# Reading substitutions in an antibody Fv against AcpXL

The target is the acyl carrier protein AcpXL from Pseudomonadota.

Target sequence: MSTTFDKVAKIIADTSEIDIDTITPESHTIDDLGIDSLDFLDIVFAIDKEFGIKVPLEKWTQEVNDGKASTDDYFVMKNLCAKIDALVAAKTA

Starting Fv, numbered sequentially along each chain: VH: QVQLVQSGAEVKKPGASVKVSCKASGYTFTKHPINWMRQAPGQGLEWMGWINPKNGETTYADKFQGRVTFTLDTSISTAYMELSRLRSDDTAVYYCARVSPSDFALHYWGQGTLVTVSS VL: DVVMTQSPLSLPVTLGQPASISCRSSQSVVGILGFRQLHWYLQKPGQSPQLLIYLAANRASGVPDRFSGSGSGTDFTLKISRVEAEDVGVYYCMQYSQGLYTFGQGTKLEIK

All structures and outcomes here are computed rather than measured, so real binding may differ.

## VH K31L + VL N58Q

VH K31, in CDR-H1, hydrogen-bonds to the backbone of target D32, and VL N58, in CDR-L2, to that of target V64. Would leucine and glutamine, respectively, strengthen the grip?

Yes, predicted binding strengthens, and this candidate becomes the template for further substitutions. VH L31 trades the hydrogen bond for packing against target D32. VL Q58 keeps its bond, packs against target V64 and also bonds to the backbone of target A69. Either substitution could account for the gain.

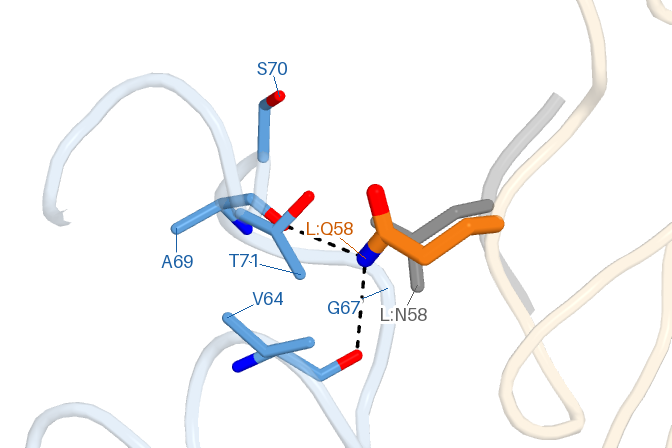
VL N58Q, with the old side chain gray, the new one orange, and target V64, G67, A69, S70 and T71 blue. Only one of the repeated predictions is pictured each time, with dashes for its possible hydrogen bonds; the text goes by what most predictions agree on, which may be fewer bonds.

## VH S102Q + VL L33F

VH S102, in CDR-H3, lies against target I30 and F75 and hydrogen-bonds to target D31. VL L33, in CDR-L1, touches target S37, L41 and F75 while its backbone bonds to target T61. Would skipping a candidate that enlarges both mean missing a better binder?

No, predicted binding declines sharply. The Fv cannot be placed reliably on the target, so crowding at either position is only a guess.

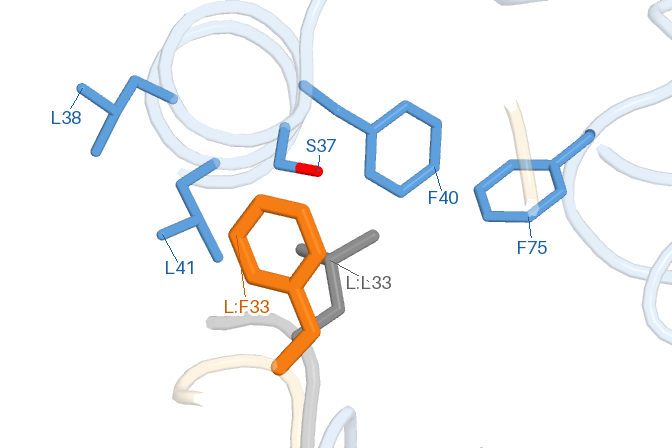
VL L33F laid onto the template's pose, beside target S37, L38, F40, L41 and F75.

## VL L33V

Valine shortens the side chain with which VL L33 reaches target S37, L41 and F75. Does that improve binding, or is it a liability?

It is a predicted liability. Valine keeps target L41 and the backbone bond to T61 but loses S37 and F75, and VL R36 loses its bond to the backbone of target N65. Being hydrophobic seems insufficient without leucine's reach.

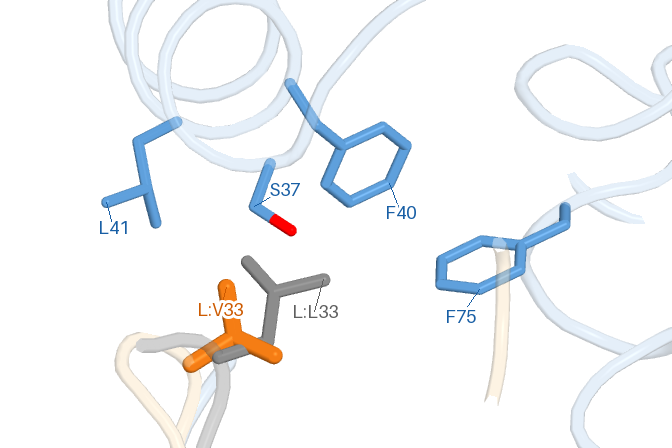
VL L33V beside target S37, F40, L41 and F75.

## VL L33E

Glutamate puts a negative charge where VL L33 meets target S37, L41 and F75. Would it tighten the hold?

No, the modelled hold is far weaker, and no dependable binding arrangement emerges. A likely reason is the cost of stripping water from a carboxylate to set it among nonpolar side chains.

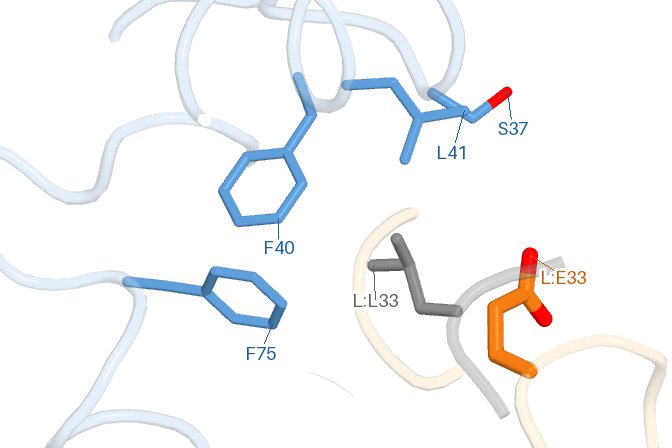
VL L33E beside target S37, F40, L41 and F75.

## VH L31H + VL G34F

VH L31 rests against target D32, and the backbone of VL G34, in CDR-L1, bonds to target N65. Would we miss a better binder by passing over histidine and phenylalanine here?

No, expected binding falls steeply, leaving no trustworthy contacts to inspect. Glycine allows tight turns and close approaches that a phenyl ring might prevent, but the histidine could also be responsible.

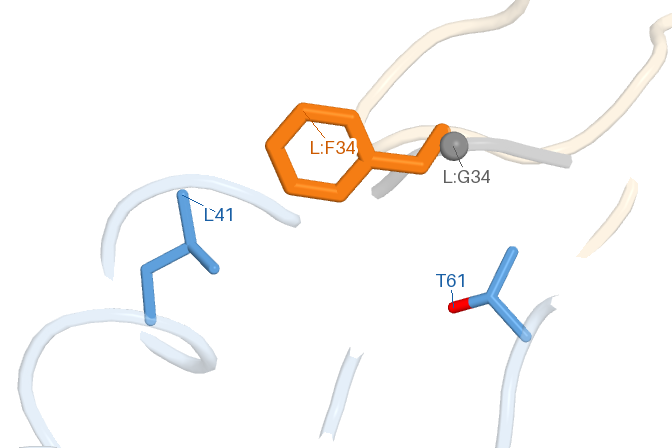
VL G34F laid onto the template's pose, near target L41 and T61.

## VL F35N + VL R36H

In CDR-L1, VL F35 covers target T61, V64 and F75, while VL R36 touches target N65 and bonds to its backbone. Do asparagine and histidine help or harm?

They do great harm to predicted binding, and the Fv's position becomes uncertain. Small, polar asparagine plausibly suits this mostly nonpolar patch poorly, though its effect cannot be separated from the histidine's.

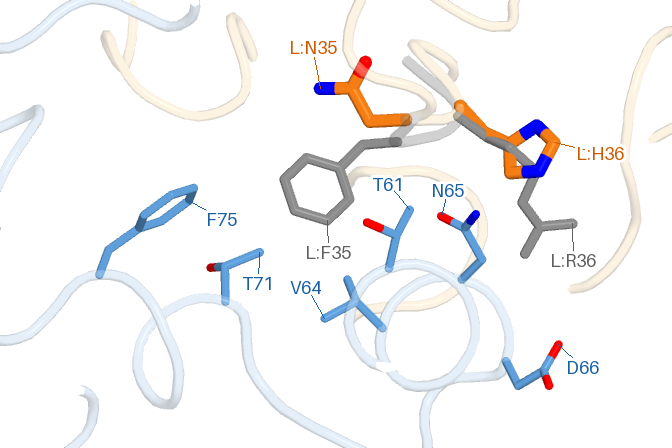
VL F35N + VL R36H laid onto the template's pose, near target T61, V64, N65, D66, T71 and F75.

## VH S102N + VL F35L

VH S102 bonds to target D31 beside I30 and F75, and VL F35 meets target T61, V64 and F75. Would a larger polar residue at the first position and a smaller nonpolar one at the second strengthen the grip?

No, the computed grip weakens greatly, with no reliable complex. Asparagine may not fit serine's space, or leucine may not replace the ring; this pair alone cannot tell us.

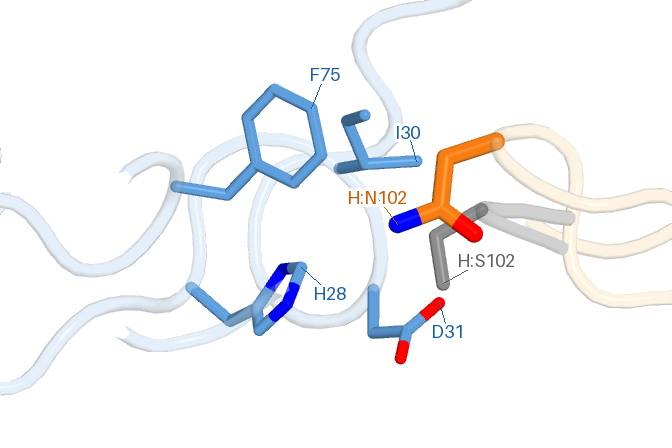
VH S102N beside target H28, I30, D31 and F75.

## VH P101L + VL F35L

VH P101, in CDR-H3, only grazes target I30 and D31, while VL F35 still lies on target T61, V64 and F75. Would dropping a candidate with leucine at both mean missing a better binder?

Yes, it is predicted to bind better and becomes the template. VL L35 keeps target T61 and V64 and touches T71 in place of F75. VH L101 merely brushes target I30, D31 and S37, and VH S102 loses its backbone bond to target D31. Since leucine is acceptable at VL 35, suspicion for the previous result shifts to VH S102N.

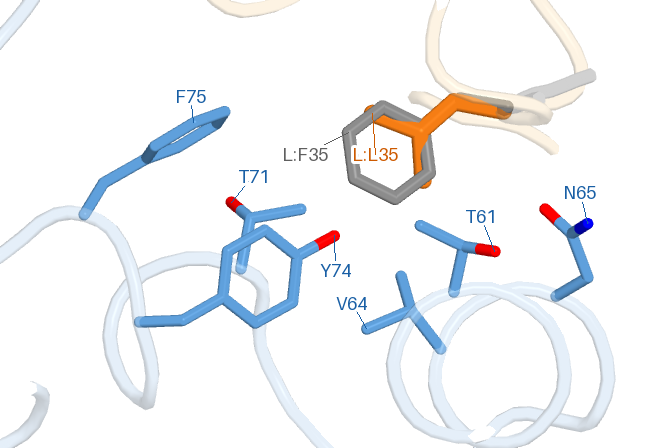
VL F35L among target T61, V64, N65, T71, Y74 and F75.

## VH L31T + VH S102H

In this template VH L31 only skims target D31, D32 and G34, whereas VH S102 contacts target I30 and F75 and bonds to D31. Are threonine and histidine an improvement or a liability?

They are a severe predicted liability, yielding no credible placement. Every candidate that enlarges VH S102 has fared badly, which suggests a tight space, although each carries a second substitution.

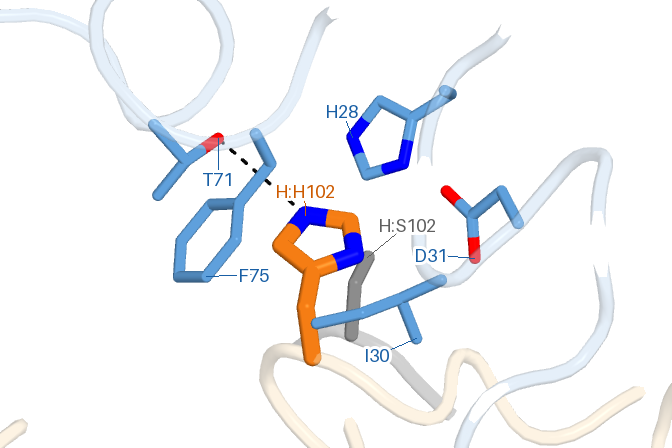
VH S102H beside target H28, I30, D31, T71 and F75.

## VL I32F

VL I32, in CDR-L1, nestles against target S37, L38 and L41. Would phenylalanine grip them more firmly?

No, the predicted grip weakens. The ring retains only target S37, which neighbouring VL L33 stops touching. A flat ring probably follows this helical surface less closely than branched isoleucine does.

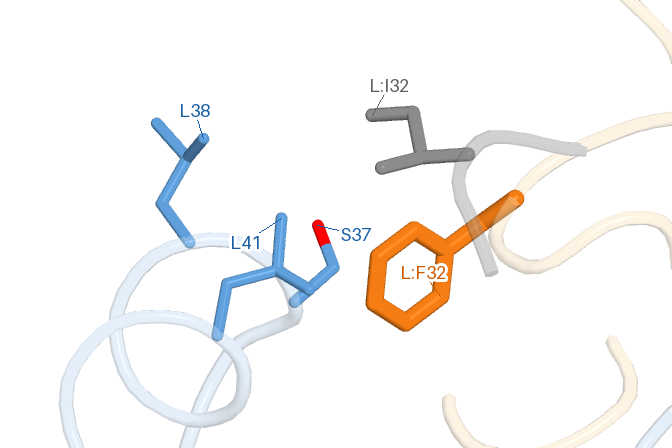
VL I32F beside target S37, L38 and L41.

## VL L33W

Tryptophan puts a double ring where VL L33 contacts target S37, L41 and F75. Would leaving it out cost us a better binder?

No, modelled binding drops sharply. Tryptophan keeps target S37 and F75 and makes a backbone bond to T61, but loses L41. VH L31 gains contact with target G34, while the VL R36 backbone loses its bond to target N65. The extra bulk may displace CDR-L1.

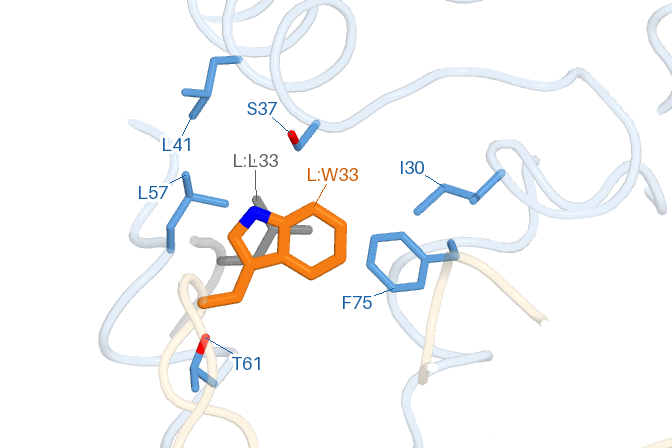
VL L33W among target I30, S37, L41, L57, T61 and F75.

## VH L101P

VH L101 makes only glancing contact with target I30, D31 and S37. Does returning to proline help or hinder?

It helps predicted binding, and this becomes the template. Proline itself hardly touches target I30 and D31, but VH S102 regains its backbone bond to target D31, perhaps because proline holds the loop in a suitable shape. VL F35L is now the only difference from the first candidate, so it earns credit for the gain since then.

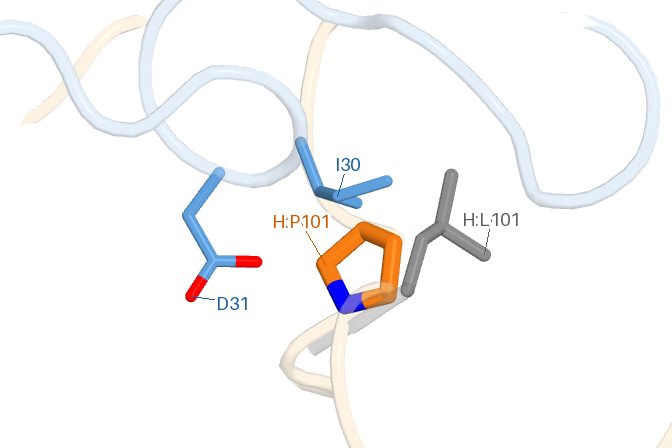
VH L101P beside target I30 and D31.

## VL R36I

VL R36 lies against target N65 and hydrogen-bonds to it through both backbone and side chain. Would isoleucine strengthen the hold?

Yes, expected binding strengthens, and the substitution joins the template. VL I36 keeps the backbone bond and the packing, giving up the side-chain bond. The contacts do not explain the gain, though a less flexible side chain may cost less to immobilize.

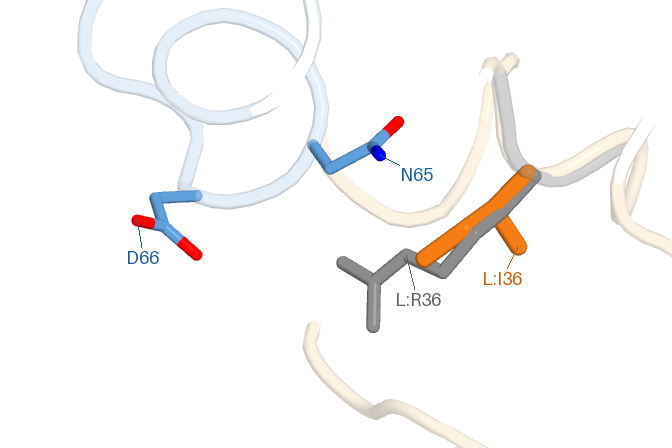
VL R36I beside target N65 and D66.

## VH P101N + VL L33T

VH P101 lightly brushes target I30 and D31, and VL L33 now reaches target S37, F40, L41 and F75. Would omitting these two polar replacements mean missing a better binder?

No, computed binding is far poorer. VH N101 gains a backbone bond to target D31 and VL I32 picks up target L41, but VL T33 makes only faint contacts. Packing also disappears between VH L31 and target D32, VH S102 and target F75, and VL L35 and target T71. Given the valine result, the shorter side chain at VL 33 probably contributes.

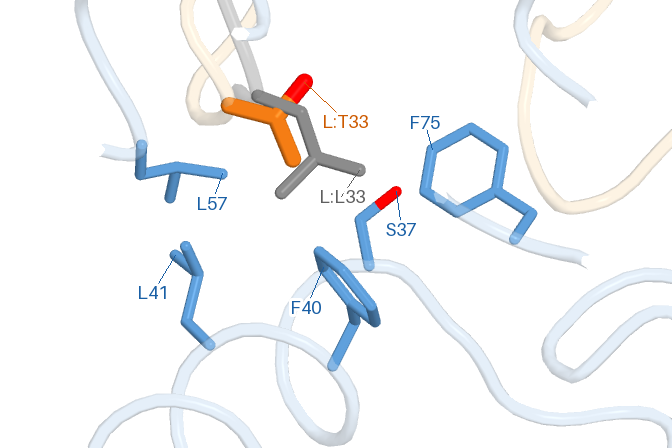
VL L33T among target S37, F40, L41, L57 and F75.

## VL Q58N

VL Q58 touches target V64 and bonds to the backbones of target V64 and A69. Is returning to asparagine an improvement or a liability?

Neither: predicted binding stays about the same, and the template keeps glutamine. Asparagine retains only the bond to target V64, so the extra contacts seem to add little. That hints that VH K31L drives the first candidate's gain, though it is never tested alone.

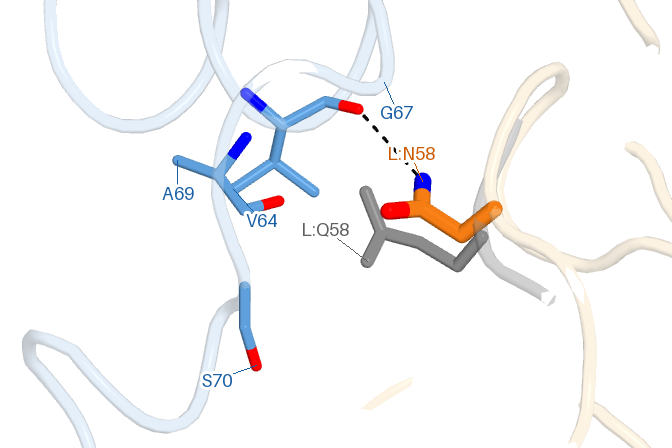
VL Q58N beside target V64, G67, A69 and S70.

## The resulting design and what AcpXL wants

The best design carries VH K31L + VL F35L + VL R36I + VL N58Q. It is predicted to bind far better than the start, with a confidently modelled interface.

Its sequence: VH: QVQLVQSGAEVKKPGASVKVSCKASGYTFTLHPINWMRQAPGQGLEWMGWINPKNGETTYADKFQGRVTFTLDTSISTAYMELSRLRSDDTAVYYCARVSPSDFALHYWGQGTLVTVSS VL: DVVMTQSPLSLPVTLGQPASISCRSSQSVVGILGLIQLHWYLQKPGQSPQLLIYLAAQRASGVPDRFSGSGSGTDFTLKISRVEAEDVGVYYCMQYSQGLYTFGQGTKLEIK

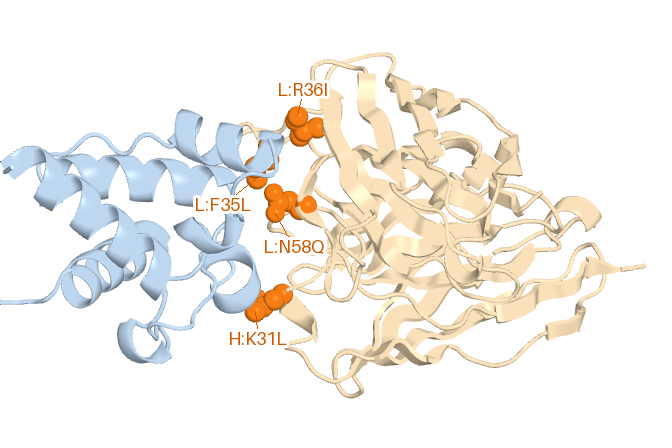
The whole final complex, with the target pale blue, the binder pale orange and side chains that differ from the start as orange spheres.

The predictions favor medium-sized aliphatic side chains along CDR-L1. VL L33 appears central, spanning target S37, F40, L41 and F75, and the shorter, charged or aromatic replacements tried all fare worse. Isoleucine is preferred to phenylalanine at VL 32, and leucine to phenylalanine at VL 35, against target T61, V64 and T71. VL G34 and VL I36 hold target N65 through their backbones, so arginine's charge appears unnecessary at VL 36.

In VH, the predictions favor small, hydrogen-bonding S102 against target I30, D31 and F75, with proline before it. VH H32 also engages target D31, and VH L31 rests on target D32. At VL 58, either amide serves to bond to the backbone of target V64.

The clearest things to avoid are charge or lost reach at VL 33 and aromatic bulk at VL 32 or 33. Enlarging VH S102 or VL G34, or making VL 35 polar, also looks unfavorable in the predictions, although that evidence comes only from paired substitutions.